Editing a minibinder against an oomycete ADF-H domain

A methionine on a helix of the target lay at the heart of this binding site, its flexible, oily side chain surrounded by binder residues. The target was an ADF-H domain-containing protein from Oomycota, possibly one domain of it, and the binder was a helical miniprotein of 74 residues. All structures and binding effects here were computed, not measured.

Target sequence: MAEPHMKTAGVPKYIRHQDDVPTNAITPAANVAAEFKQLKMRRKHRFVLFKIDGAQMVVDATGPPNAGFADFLRALPDSDCRYAVYDHEFLTSDGRKSSKLFFVTWIPHNSNPQFKMAYTHAKSTIRAVCDGALDVNANTKKEIEQSMGVTSGDASDSGSDFEDD

Starting binder: GPPPPSLPARFSLMIEFADRLLARPEVSEAELERSAAGVYRDLRRKLGASREMAAADVPVFREYYRNERRAQQQ

Co-folded model of the target and the binder:
Amino acid sequence: MAEPHMKTAGVPKYIRHQDDVPTNAITPAANVAAEFKQLKMRRKHRFVLFKIDGAQMVVDATGPPNAGFADFLRALPDSDCRYAVYDHEFLTSDGRKSSKLFFVTWIPHNSNPQFKMAYTHAKSTIRAVCDGALDVNANTKKEIEQSMGVTSGDASDSGSDFEDD
Amino acid sequence: GPPPPSLPARFSLMIEFADRLLARPEVSEAELERSAAGVYRDLRRKLGASREMAAADVPVFREYYRNERRAQQQ
């Protein structure tokens, strides 16, 4: 196979370097707003993940409407950054079902520093597309649990997602 | 003047500052918040960094550094 852009001695693979980040401001791809609206207005997805790909923010993955909080956490890569929107369902203090829409900036501690910086820098641009969502910044999955009201004593699959019943 | 640096170059400078600050814990977060331009000029001189960080980059740098410091303490 022809070598595309960079070679590493031994096993041929592309290793991300600091020059992989875009040289210009990141622009959301057209389907980012569309998929957000499908989640918000039609409940087509429980969550949508976005990632930076070159000069664009693109849709990475979606979760079906019956996905739970544990499914959302499992979808977040352990060592790569993402943005996400997640429709979190919970019970209010008077027992009524409610939901909050969260915009999650996921920057795990063990991810590439250039991408950590790129996601930190681009956050406000992508936030503007996801209106009506509450902001969550997280470097660990425990921080996500705490931001969404998951109690420490019931941390595994015990989120506020009552649709798992 | 000269053209503005590319995003990768700006990010590399911010990462360089963060790495050098993590090696010198005597600089407090309160100092970083007090006077972004003045503090970074002094840090550039003390740390031997190749360029001064732009004032517009300071908030992004500060968020990145706080996260890295918190990770180091874990």

Binder helix 1 presented Leu7, Pro8, Phe11, Ser12, Met14 and Ile15 to the target, while helix 3 presented Val60, Glu63, Tyr64, Asn67, Glu68, Arg70 and Ala71. Each design was made from the running best, initially this binder, and compared with it.

Under F11D, V60M and Q74K, predicted interaction with the target was strongly disfavoured. The binder's Phe11 had rested against target Val21, Met117, Ala118 and His121; aspartate kept only Met117 and a hydrogen bond to His121. Binder Met60 retained valine's partners, and Lys74 reached target Glu143. A charge in a largely nonpolar pocket was the likeliest cost.

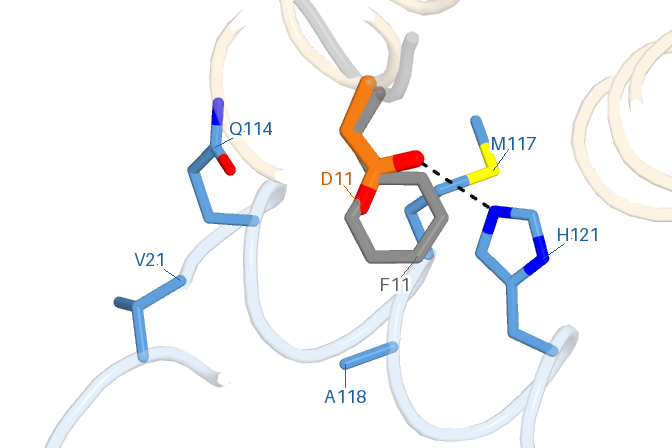
F11D beside target Val21, Gln114, Met117, Ala118 and His121, with the old side chain gray, the new one orange and target residues blue. The close-ups each come from a single predicted structure, whose polar contacts are dashed; only those that persist from model to model count as bonds in the text.

The computed verdict on Y64K was greatly reduced binding. The binder's Tyr64 had lain against target Lys116 and Met117, and with lysine there the binder could not be placed reliably. Probably a positive charge suited neither the neighbouring lysine nor the methionine.

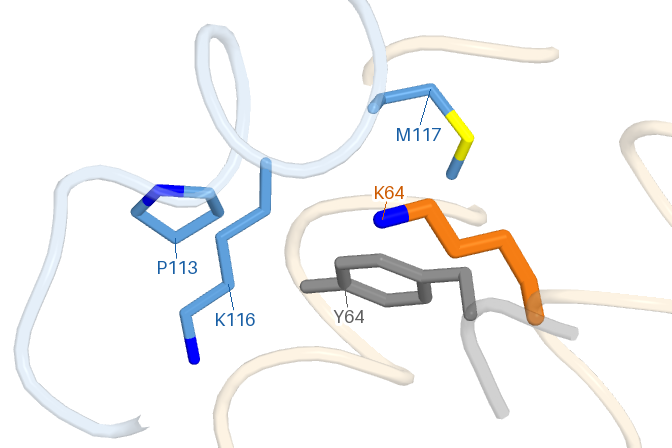
Y64K laid onto the earlier pose, with target Pro113, Lys116 and Met117.

L7I, R10K and Y64Q in the binder sharply weakened modelled binding. No dependable pose emerged. Binder Leu7 had touched target Thr23, Asn24 and His121, whereas Arg10 had only grazed that histidine. Another polar replacement for the tyrosine was a plausible cause, though not an isolated one.

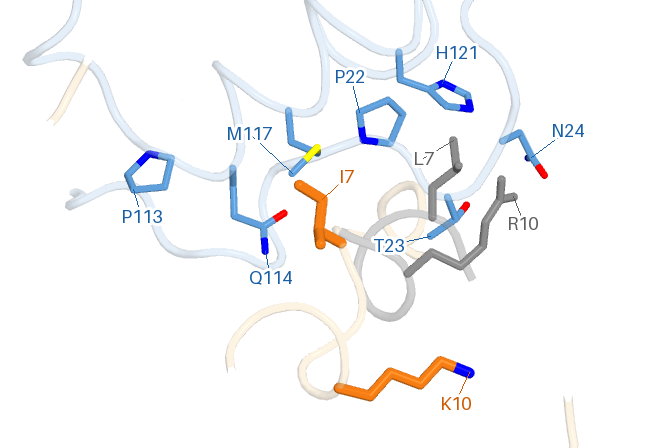
L7I and R10K laid onto the earlier pose, with target Thr23, Asn24, Met117 and His121 among the residues drawn.

According to the structural model, A36G with Y64V increased binding, and this design became the running best. Binder Val64 kept target Lys116 and Met117 and added Thr120, suggesting that a smaller nonpolar group could serve. Position 36, on binder helix 2, made no lasting contact. Elsewhere, binder Leu7, Val60 and Glu68 gained target Ala25, Met117 and His109 respectively, while binder Arg70 lost its polar links.

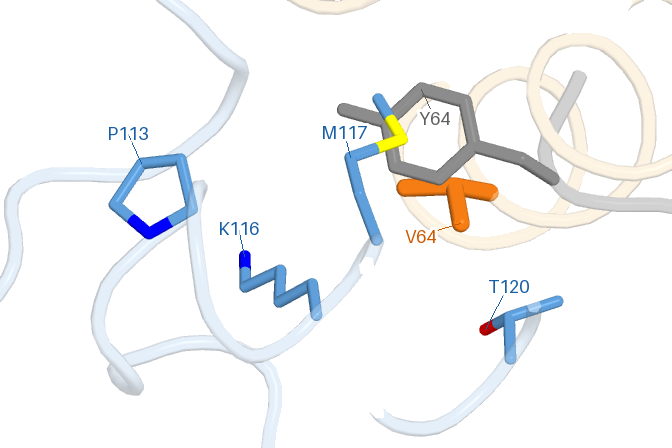
Y64V with target Pro113, Lys116, Met117 and Thr120.

With Y40E applied, predicted binding was enhanced, and the edit was carried forward. Neither side chain at this helix 2 position touched the target steadily, so direct contacts did not explain the gain. Among other small changes, binder Arg70 recovered its hydrogen bond to target Asn139.

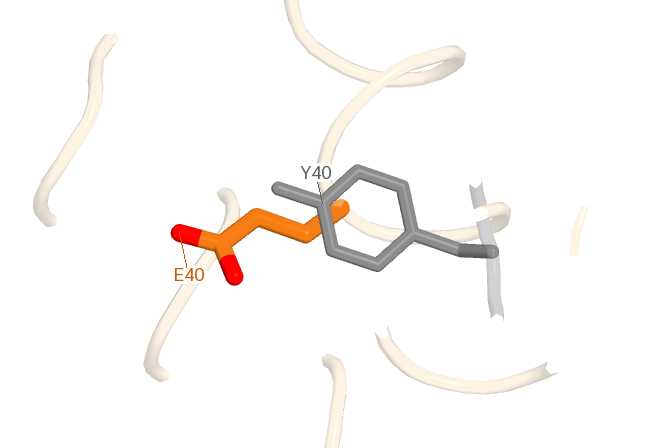
Y40E, with the old binder laid onto the new pose and no target residue near enough to draw.

What P8R, R10L and I15M produced in the model was much weaker binding. Binder Ile15 had touched target Met6, Pro113, Gln114 and Met117, of which methionine kept only the last. Binder Arg8 lost proline's contact with target Val21, and binder Leu10 settled against target His121. The pose shifted, and the thinner packing at position 15 may have contributed.

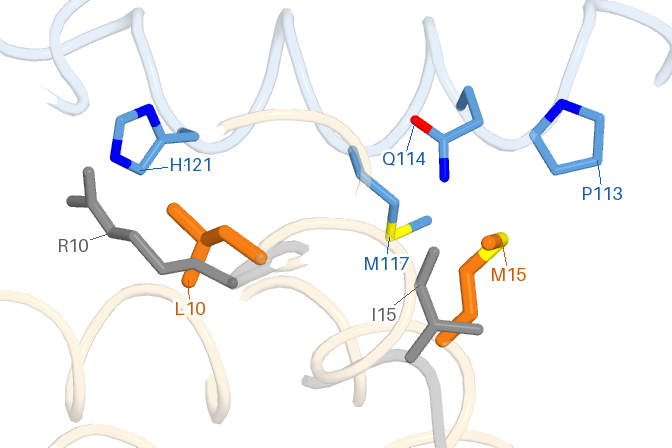
I15M and R10L, with the old binder laid onto the new pose, beside target Pro113, Gln114, Met117 and His121.

Under F11A and E68K, interaction was computed to be heavily disfavoured. Binder Ala11 reached only target Met117, binder Lys68 gave up the salt bridge to target Lys116, and the pose moved. An underfilled pocket and two facing positive charges could each have hurt.

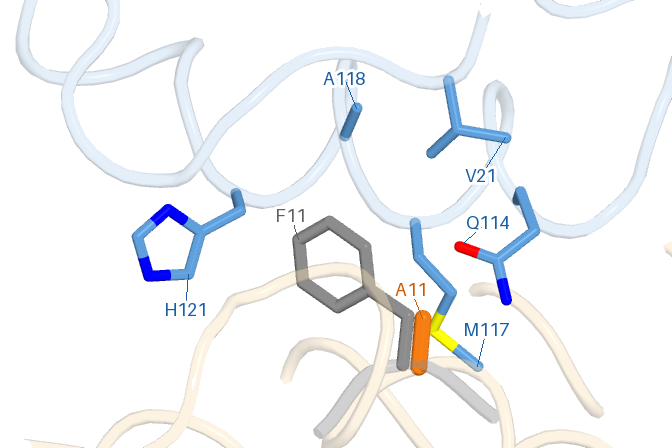
F11A with target Val21, Gln114, Met117, Ala118 and His121.

The verdict on F17H, E63K and V64Y was improved predicted binding, making this the running best. Binder His17 had no steady partner, Lys63 kept target Thr120 but lost the salt bridge to target Lys123, and the restored tyrosine lay against target Lys116 and Met117. Binder Asn67 gained a hydrogen bond to target Asn139, which binder Ala71 now touched too. No single edit could be credited.

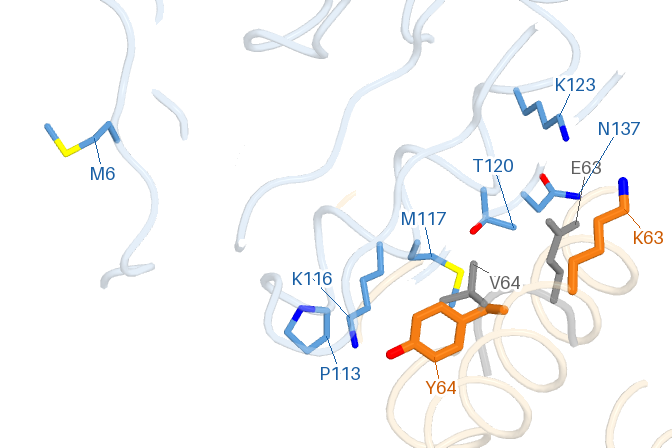
V64Y and E63K with target residues including Lys116, Met117, Thr120 and Lys123.

S6P and I15F greatly weakened predicted binding. The model found no trustworthy arrangement. Binder Ser6, in a loop, had merely brushed target Thr23, while binder Ile15 had fitted against target Pro113, Gln114 and Met117. The ring may have been too bulky, or proline may have constrained the loop.

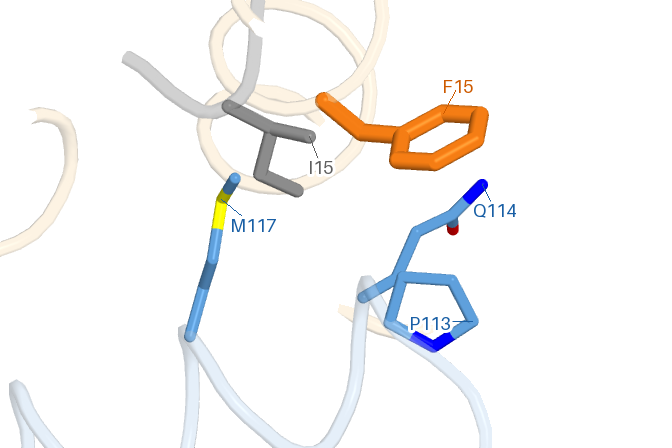
I15F with target Pro113, Gln114 and Met117.

According to the model, S12N left binding about the same, and it was not kept. Serine and asparagine both hydrogen-bonded to target Gln114, so either small polar group seemed adequate.

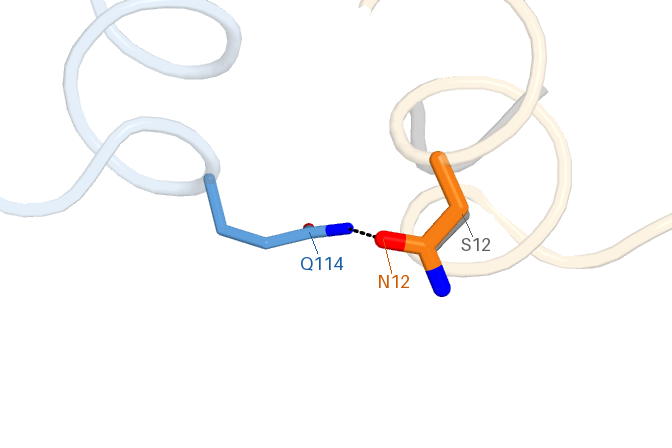
S12N with target Gln114.

With P4L, P8L and M14Q applied, expected binding was severely reduced. The binder's placement became uncertain. Its Pro4 had skimmed target Asn24, its Pro8 backbone had hydrogen-bonded to target Gln114, and its Met14 had leaned on target Met117. Lost proline rigidity or a polar group beside that methionine could have been responsible.

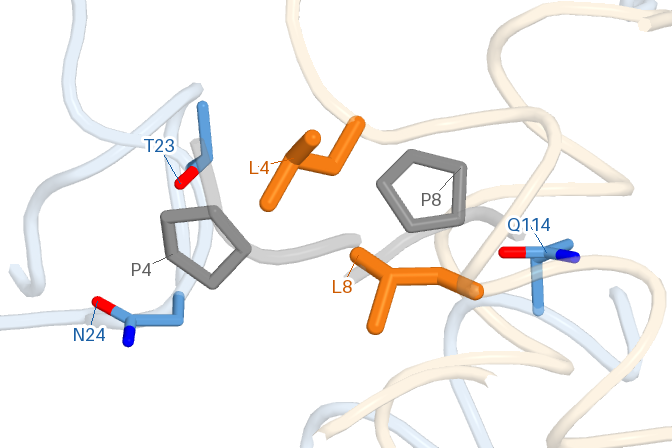
P8L and P4L laid onto the earlier pose, with target Thr23, Asn24 and Gln114.

What S12H, Y64E and E68Q produced was far weaker predicted binding. Without a credible pose, only the old contacts offered clues. Together the edits enlarged the partner of target Gln114, put a charge where tyrosine had covered target Met117, and neutralised the acid paired with target Lys116.

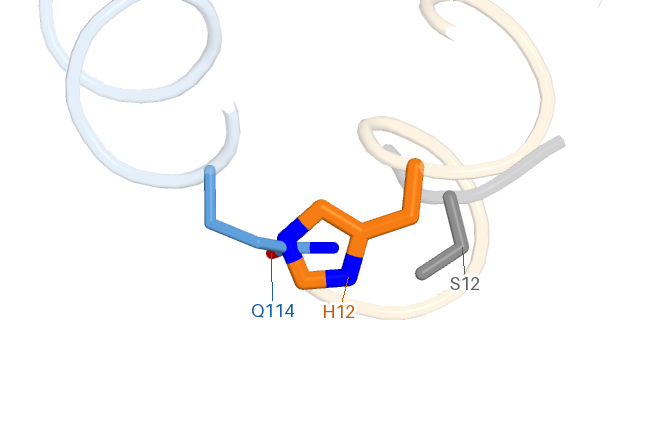
S12H laid onto the earlier pose, with target Gln114.

Under F11D and Q74Y, modelled interaction was strongly disfavoured. Binder Asp11 held target Met117 but lost Ala118 and His121, and the terminal tyrosine lost glutamine's hold on target Glu143. New hydrogen bonds from binder Arg10 and Asp57 to target His121 apparently could not compensate.

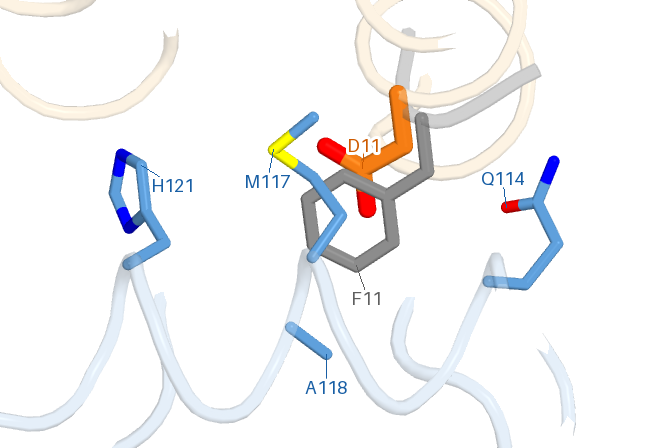
F11D with target Gln114, Met117, Ala118 and His121.

The computed verdict on P3T, L7D and V60E was much poorer binding. Binder Leu7 had nestled against target Asn24, Ala25 and Ile26, its backbone bonded to that of Thr23; aspartate engaged only Asn24. Binder Glu60 scarcely reached target Thr120 and His121, binder position 3 had no steady contact either way, and the pose shifted. Both acids probably fitted poorly where hydrocarbon had packed.

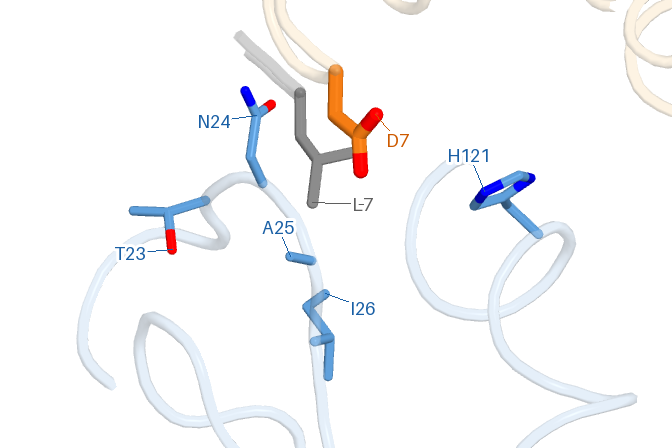
L7D with target Thr23, Asn24, Ala25, Ile26 and His121.

Q74L in the binder left predicted binding essentially as it was, and the glutamine stayed. Leucine lost the hydrogen bond to target Glu143 and made only glancing contacts, suggesting that this bond at the chain's end mattered little.

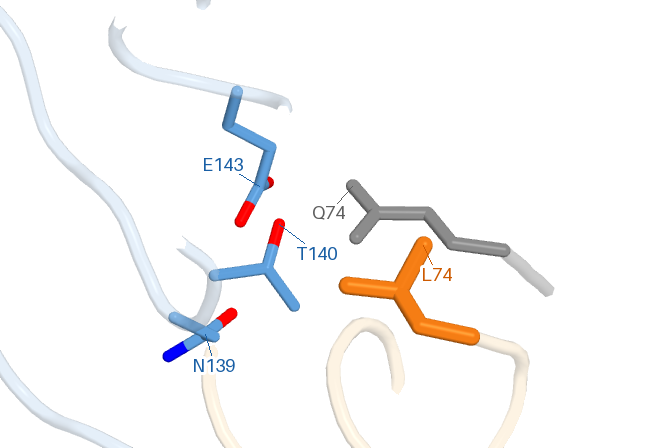
Q74L with target Asn139, Thr140 and Glu143.

According to the structural model, F11Y left binding roughly unaffected, and it was not adopted. Tyrosine preserved the packing against target Met117, Ala118 and His121, touched Gln114 and hydrogen-bonded to His121. The shared aromatic ring seemed to matter more than the added hydroxyl.

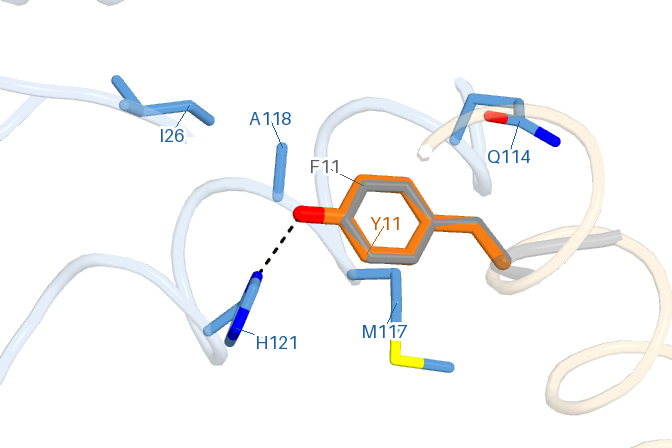
F11Y, with the old binder laid onto the new pose, beside target Ile26, Gln114, Met117, Ala118 and His121.

With M14Q, I15L and A71G applied, computed binding fell steeply. The complex could not be modelled with confidence. Binder Met14 and Ile15 had both touched target Met117, and binder Ala71 had met target His109 and Asn139. Added polarity, altered branching and a helix-loosening glycine were all possible causes.

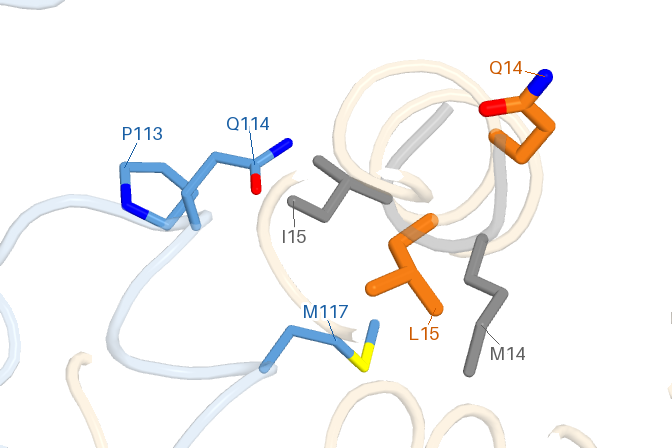
I15L and M14Q laid onto the earlier pose, with target Pro113, Gln114 and Met117.

What R70Q produced was weaker predicted binding. Arginine had offered a hydrogen bond to target Asn139 and a salt bridge to Glu143, whereas glutamine made only a hydrogen bond to Glu143. As a lone edit, it suggested that arginine's charge or reach was useful here.

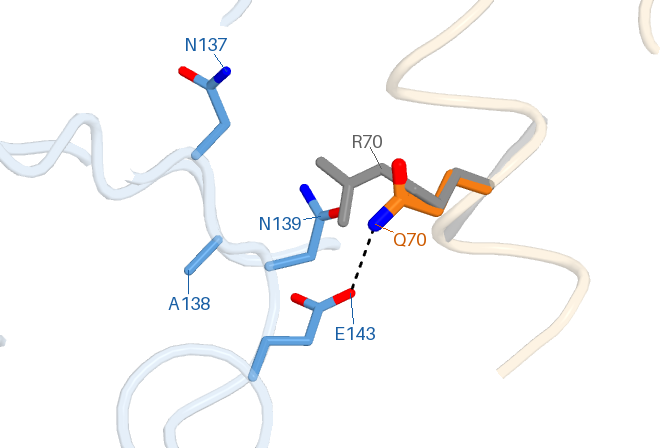
R70Q with target Asn137, Ala138, Asn139 and Glu143.

The overall best design carried F17H, A36G, Y40E and E63K, with position 64 returned to tyrosine. It was predicted to bind far better than the start, with a confidently modelled interface, although only Lys63 among its new residues steadily touched the target.

Final binder: GPPPPSLPARFSLMIEHADRLLARPEVSEAELERSGAGVERDLRRKLGASREMAAADVPVFRKYYRNERRAQQQ

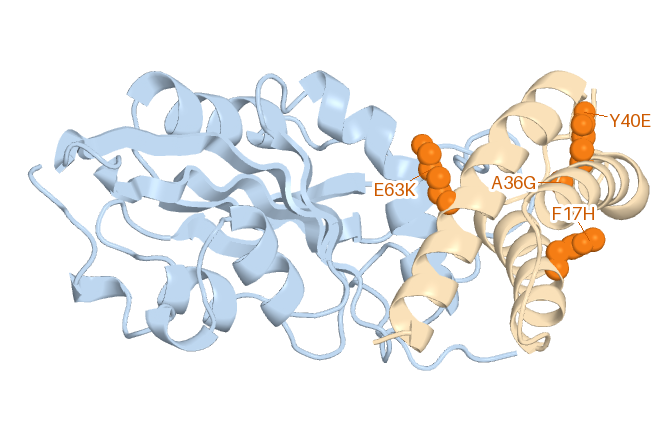
The whole final complex, with the target pale blue, the binder pale orange and side chains that differ from the start as orange spheres.

The predictions favoured a nonpolar cover over target Met117, Ala118, Thr120 and His121. On the binder, that meant an aromatic ring at 11, tyrosine or valine at 64, and retention of Met14, Ile15 and Val60, with Leu7 against the target loop from Thr23 to Ile26. Those four retained residues were only ever edited alongside others, so their individual importance was less certain.

Around this core, the predictions favoured a small polar residue at binder position 12 for target Gln114, an acid at 68 for target Lys116, and arginine at 70 for target Asn139 and Glu143. They argued against designs that put charges at binder positions 7, 11, 60 or 64, shrank 11 to alanine, placed glutamine at 14 or 64, or reshaped 15.